# Minibinder edits against a bacterial 4Fe-4S ferredoxin-type domain-containing protein

Target sequence: MKRDEMEQEMLLKELAKCRSCRFCVDVCPTYQSYGGVESFSSYGRMQIIKHLLNGTLEFDDALTYCLYSCLQCRRCEVVCKSKGQNLDICELIQRGRRLLSARLARGGKHAKL

Starting binder: NMSPRESRKRMLKMMQERLRIVTKRYRYLEKQGGSKYKEELESLKLNIEDIELFIKVLKKLIN

Nothing here was measured: the structures and outcomes are all computed predictions.

## Trial 1: p.Leu46Phe and p.Glu49Asn

For p.Leu46Phe with p.Glu49Asn, the predicted effect on binding is unfavorable. In the starting binder's second helix, Leu46 rests against target Gln94 and Glu49 forms a salt bridge with target Arg98. The variant cannot be placed reliably, so its contacts are unknown. Losing the charge or adding a bulky ring could be responsible. The starting binder remains the current lead.

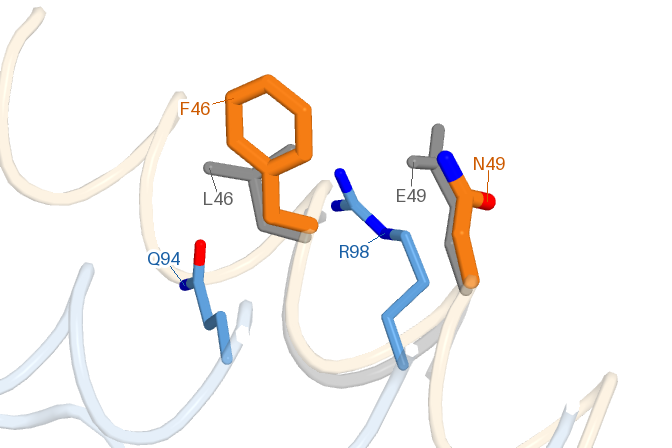
p.Leu46Phe and p.Glu49Asn near target Gln94 and Arg98, with old side chains gray, new ones orange and target residues blue. Each close-up shows one of several predicted models, with close polar atoms joined by dashes; a bond that most other predictions lack is treated as absent in the text.

## Trial 2: p.Arg8Lys, p.Glu39Lys and p.Phe54Met

Adding p.Arg8Lys, p.Glu39Lys and p.Phe54Met should make predicted binding much tighter. In the second helix, Phe54 lies against target Thr64 and Tyr68, whereas Met54 reaches target Phe59, Tyr68, Ser101 and Leu104. A flexible side chain may fit this largely hydrophobic patch better than a rigid ring, though the edit is not tested alone.

In the first helix, Lys8 gives up the arginine's hydrogen bonds to the target backbone and its contact with target Leu113. Binder position 39 makes no lasting contact either way. All three edits enter the current lead.

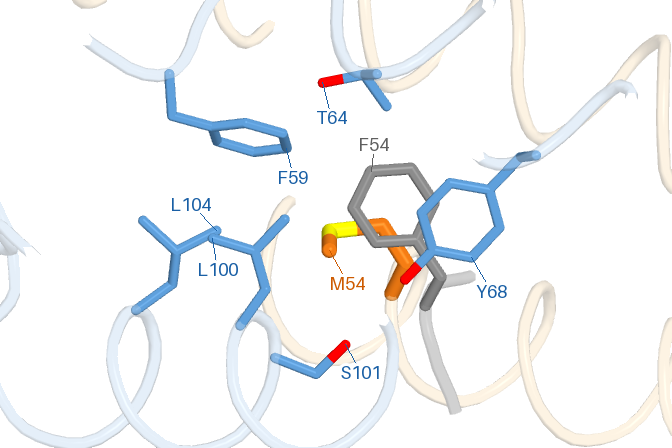
p.Phe54Met among target Phe59, Thr64, Tyr68, Ser101 and Leu104.

## Trial 3: p.Ser7Arg and p.Ser43Ile

There is reason to expect that p.Ser7Arg with p.Ser43Ile makes binding much weaker. Binder Arg7 leans on target Asp61, which the serine only grazes, but forms no salt bridge. Binder Ile43 touches target Gln72 and Arg74 but cannot keep the serine's hydrogen bond to the Gln72 backbone. Binder Met14 also leaves target Asp61. These changes do not clearly explain so large a drop, and neither edit is kept.

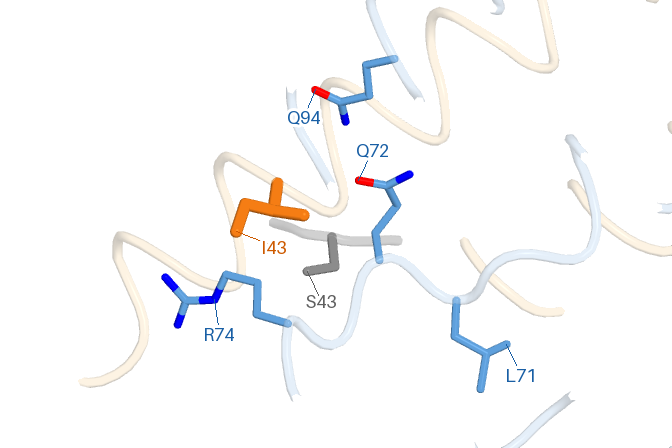
p.Ser43Ile beside target Leu71, Gln72, Arg74 and Gln94.

## Trial 4: p.Arg18Asn and p.Leu53Arg

For p.Arg18Asn with p.Leu53Arg, the prediction is essentially no effect. Binder Arg18 hydrogen-bonds to the backbone of target Tyr68 and Ser69; the shorter Asn18 keeps the Tyr68 bond and meets target Leu71. Binder Leu53 sits against target Ser101, while Arg53 only brushes it and Arg98. The binder repositions, and its Lys8 replaces its Arg10 as the salt-bridge partner of target Asp61, so gains may offset losses. The current lead stays.

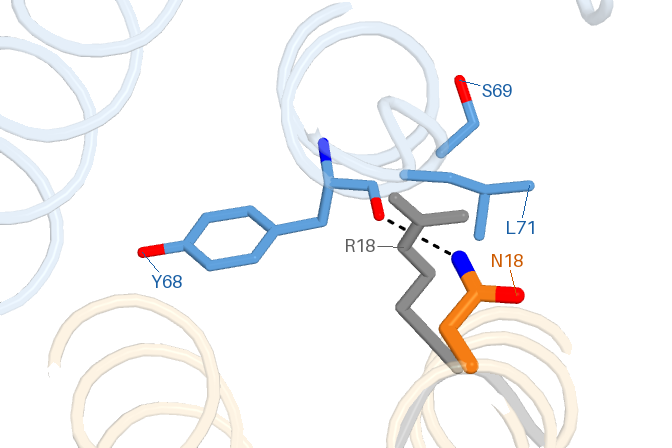
p.Arg18Asn near target Tyr68, Ser69 and Leu71, with the old binder laid onto the new pose.

## Trial 5: p.Asp50Val and p.Leu53Phe

Adding p.Asp50Val and p.Leu53Phe is predicted to make binding much weaker. Binder Asp50 forms salt bridges with target Arg97 and Arg98, which valine cannot do, and phenylalanine adds bulk where binder Leu53 meets target Ser101. No dependable binding arrangement emerges. The missing charge is a plausible cause, and both edits are dropped.

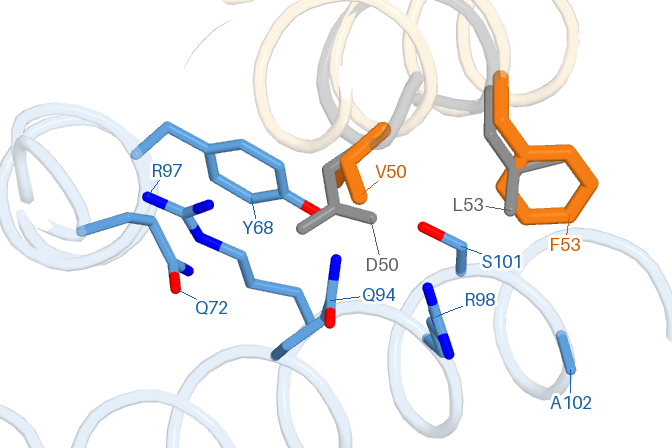
p.Asp50Val and p.Leu53Phe near target Tyr68, Arg97, Arg98 and Ser101, with the variant laid onto the earlier design's pose.

## Trial 6: p.Leu46Lys and p.Asn47Asp

With p.Leu46Lys and p.Asn47Asp, there is reason to expect much weaker binding. Binder Asn47 hydrogen-bonds to target Arg97 and the backbone of target Cys70 and Leu71. Asp47 gains a salt bridge with Arg97 but loses the backbone bonds, probably because a carboxylate cannot donate to carbonyls as an amide can. Binder Lys46 keeps the leucine's contact with target Gln94 while bringing positive charge toward an arginine-bearing helix. Neither edit is kept.

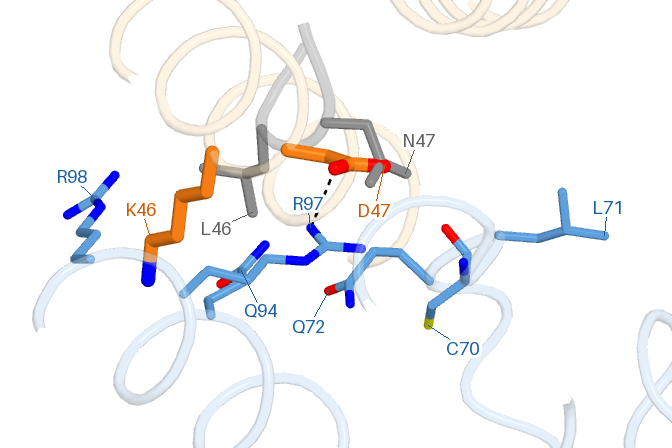
p.Asn47Asp and p.Leu46Lys near target Cys70, Leu71, Gln94 and Arg97.

## Trial 7: p.Arg18Lys and p.Ser43Glu

The predicted effect of p.Arg18Lys with p.Ser43Glu is strongly unfavorable. In the current lead, Arg18 bonds to the backbone of target Tyr68 and Ser69, and Ser43 to that of target Gln72. Lysine lacks arginine's broad hydrogen-bonding group, and glutamate puts a charge beside the target's loop. The variant's placement is too uncertain to tell which matters, and both edits are discarded.

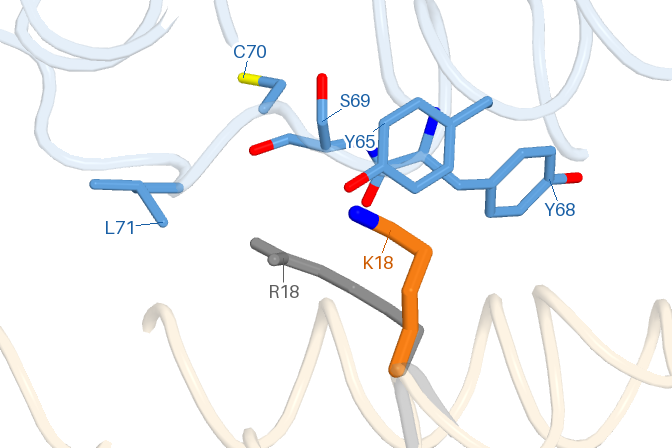
p.Arg18Lys near target Tyr68 and Ser69, with the variant laid onto the earlier design's pose.

## Trial 8: p.Met11Asn and p.Glu42Arg

Adding p.Met11Asn and p.Glu42Arg should tighten modelled binding. In the first helix, Met11 lies across target Phe59, Asp60, Asp61 and Thr64. Asn11 instead hydrogen-bonds to the backbone of target Asp61 and Tyr65 and nestles against Thr64 and Tyr65, suggesting that a small amide suits this spot. The binder settles differently, with its Lys8 taking over from its Arg10 in pairing with target Asp61.

Binder position 42 stays clear of the target, although an indirect contribution is possible. Both edits join the current lead.

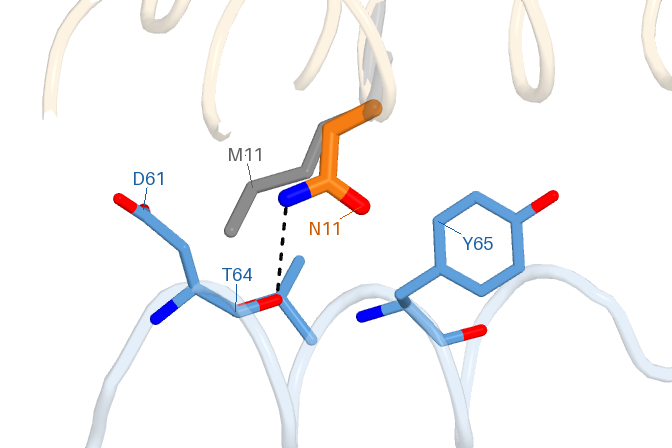
p.Met11Asn beside target Asp61, Thr64 and Tyr65, with the old binder laid onto the new pose.

## Trial 9: p.Met14Leu, p.Glu40Gln and p.Leu53Ile

There is reason to expect that p.Met14Leu, p.Glu40Gln and p.Leu53Ile together weaken binding greatly. Binder Met14 spans target Tyr65, Tyr68 and Ser69, but the shorter, branched leucine reaches only Tyr65. Neutral Gln40 loses the binder's salt bridge to target Arg74. Binder Ile53 skims target Ser101, where leucine meets both Ser101 and Ala105. These conservative edits each cost contact, so the losses may add up. None is kept.

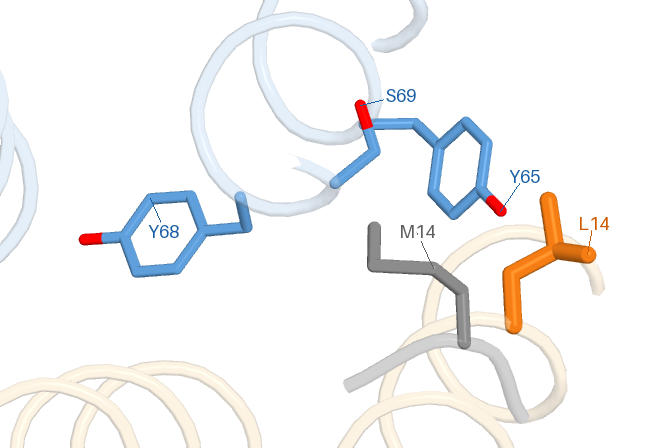
p.Met14Leu against target Tyr65, Tyr68 and Ser69.

## Trial 10: p.Met15Val, p.Asp50Met and p.Leu53Glu

For p.Met15Val, p.Asp50Met and p.Leu53Glu, the prediction is strongly unfavorable. Binder Asp50 now hydrogen-bonds to target Tyr68 and Ser101 and pairs with Arg97, roles methionine cannot fill. Valine shortens the binder side chain resting on target Tyr68, and glutamate puts charge where binder Leu53 covers target Ser101 and Ala105. The model finds no trustworthy complex, leaving the causes unresolved. The current lead stays.

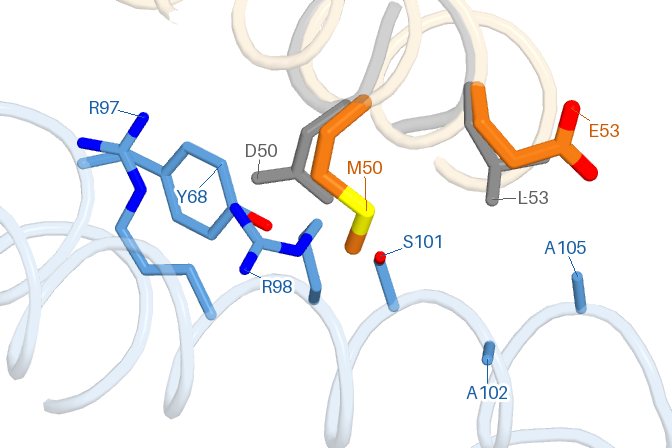
p.Asp50Met and p.Leu53Glu near target Tyr68, Arg97, Ser101 and Ala105, with the variant laid onto the earlier design's pose.

## Trial 11: p.Ser43Ile and p.Val57Ile

Adding p.Ser43Ile and p.Val57Ile is expected to make binding tighter. Late in the second helix, Val57 touches target Ala105; the larger Ile57 also reaches Leu104, plausibly filling out a hydrophobic contact. Binder Ile43 loses the serine's hydrogen bond, now to target Gln94, and only grazes target Gln72 and Glu91. Binder Arg25 and Asn47 gain hydrogen bonds to Gln72.

Since p.Ser43Ile also appears in trial 3, its effect may depend on the partner edit or the rest of the binder. Both edits enter the current lead.

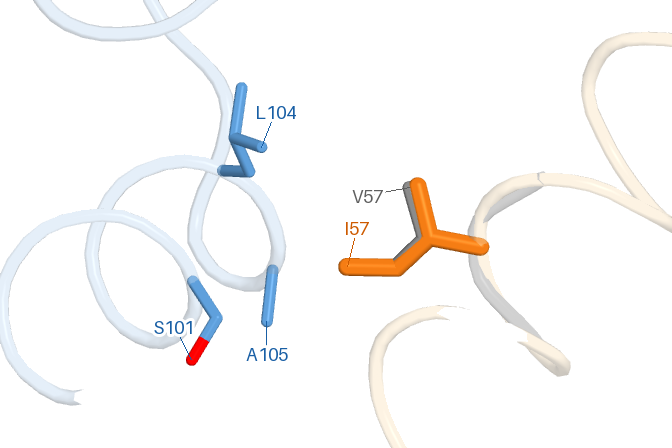
p.Val57Ile beside target Ser101, Leu104 and Ala105.

## Trial 12: p.Arg25Leu and p.Leu53Lys

With p.Arg25Leu and p.Leu53Lys, there is reason to expect weaker binding. In the first helix, Leu25 cannot keep the arginine's hydrogen bond to the backbone of target Gln72. Binder Lys53 gives up the leucine's contacts with target Ser101 and Ala105. Neither new residue holds onto the target, and binder Asn47 loses its bond to Gln72, which together may explain the decline. Both edits are dropped.

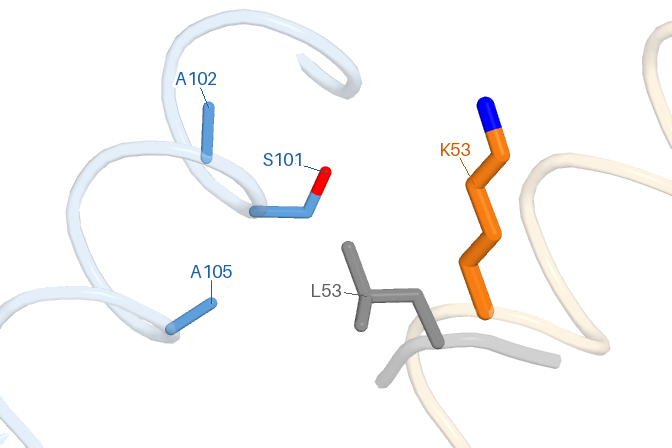
p.Leu53Lys near target Ser101, Ala102 and Ala105.

## Trial 13: p.Arg18Asn and p.Leu46Gly

The predicted effect of p.Arg18Asn with p.Leu46Gly is negligible. Binder Asn18 trades the arginine's backbone bond at target Ser69 for one at Tyr68 and still touches Leu71. Binder Leu46 only skims target Gln94 and Arg98 by now, so glycine probably has little contact to lose. Binder Lys39 gains a salt bridge to target Asp88, while binder Arg25 and Asn47 lose their bonds to target Gln72. The current lead is unchanged.

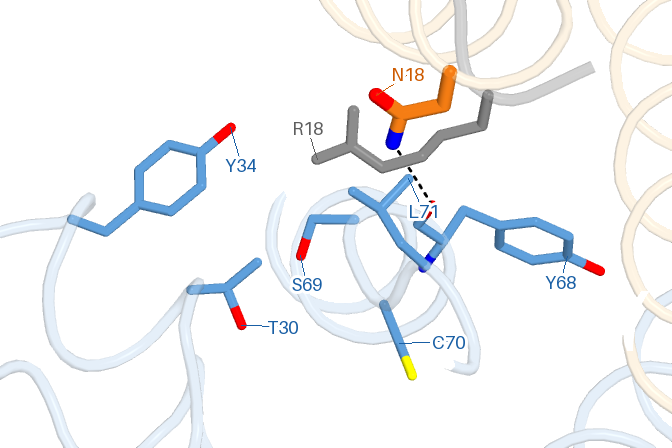
p.Arg18Asn near target Tyr68, Ser69 and Leu71.

## Trial 14: p.Asp50Tyr and p.Leu61Asn

Adding p.Asp50Tyr and p.Leu61Asn should make predicted binding far weaker. Tyrosine puts a large neutral ring where binder Asp50 links target Tyr68, Arg97 and Ser101. Asparagine replaces hydrophobic Leu61, which meets target Leu113 at the end of the binder's second helix. As with the other replacements of Asp50, the binder finds no reliable position, pointing to a need for the small acid. Neither edit is kept.

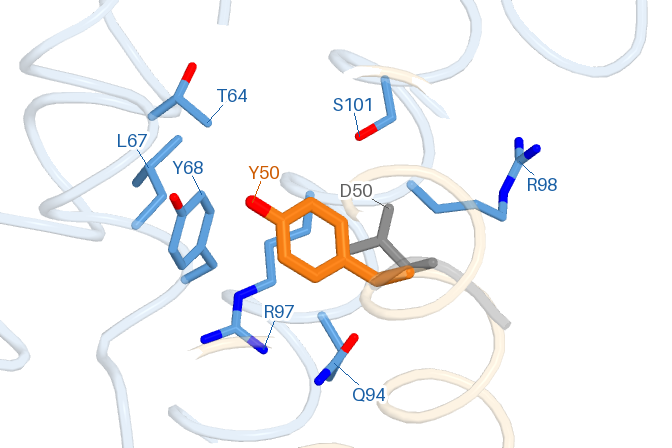
p.Asp50Tyr near target Tyr68, Arg97 and Ser101, with the variant laid onto the earlier design's pose.

## Trial 15: p.Val22Ser and p.Glu40Asp

There is reason to expect that p.Val22Ser with p.Glu40Asp leaves binding neither stronger nor weaker. Binder Asp40 preserves the glutamate's salt bridge to target Arg74 and also lies against it, suggesting that charge matters more than length here. Binder Val22 is off the interface, and Ser22 only brushes target Leu71. The current lead stays.

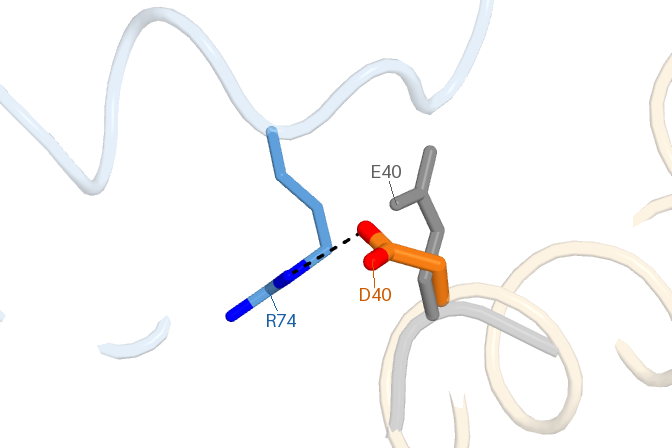
p.Glu40Asp beside target Arg74, with the old binder laid onto the new pose.

## Trial 16: p.Arg10Met, p.Leu46Ser and p.Ile51Asp

For p.Arg10Met, p.Leu46Ser and p.Ile51Asp, the prediction is strongly unfavorable. Binder Met10 keeps the arginine's contact with target Tyr65, and binder Ser46 gains hydrogen bonds to target Gln94 and Arg98. However, binder Asp51 largely withdraws from target Tyr68, which the isoleucine rests on, and binder Asn11 loses its bond to the Tyr65 backbone. Replacing a nonpolar contact with a charge may outweigh the new bonds. None of the edits is kept.

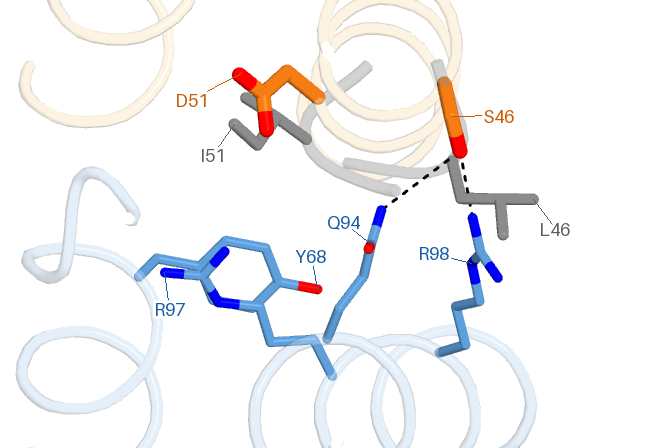
p.Leu46Ser and p.Ile51Asp near target Tyr68, Gln94, Arg97 and Arg98.

## Final design

The best design overall comes from trial 11 and carries p.Arg8Lys, p.Met11Asn, p.Glu39Lys, p.Glu42Arg, p.Ser43Ile, p.Phe54Met and p.Val57Ile. It is predicted to bind far better than the starting binder, with a confidently modelled interface.

Final sequence: NMSPRESKKRNLKMMQERLRIVTKRYRYLEKQGGSKYKKELRILKLNIEDIELMIKILKKLIN

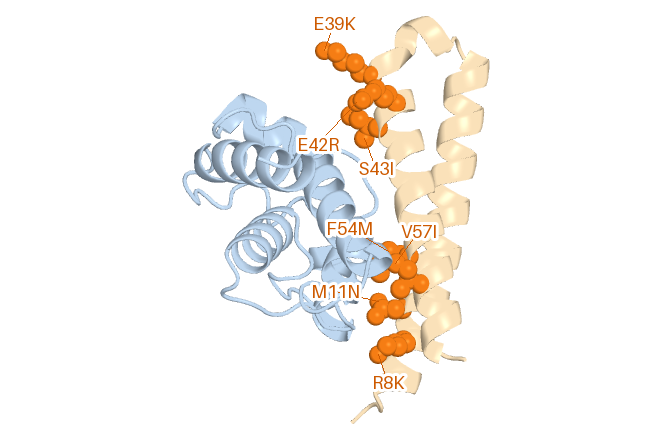
The whole final complex, with the target pale blue, the binder pale orange and side chains that differ from the start as orange spheres.

## What this target wants from a binder

The predictions favor nonpolar side chains around target Tyr68, from binder Met14, Met15, Ile51 and Met54. They also favor a hydrophobic strip of binder Leu53, Met54, Ile57 and Leu61 along target Ser101, Leu104, Ala105 and Leu113.

The favored polar center is binder Asp50, linking target Tyr68, Arg97 and Ser101, with a neutral amide at binder position 47. Acids at binder positions 40 and 49 pair with target Arg74 and Arg98, and binder Lys8 pairs with target Asp61. Binder Asn11, Arg25 and either arginine or asparagine at 18 supply hydrogen bonds to the target backbone.

The predictions argue against replacing binder Asp50, neutralizing position 40, putting an acid at 47 or 51, or changing Leu53, although arginine there is tolerated in one pairing. Every trial combines edits, so these preferences for individual positions remain inferences.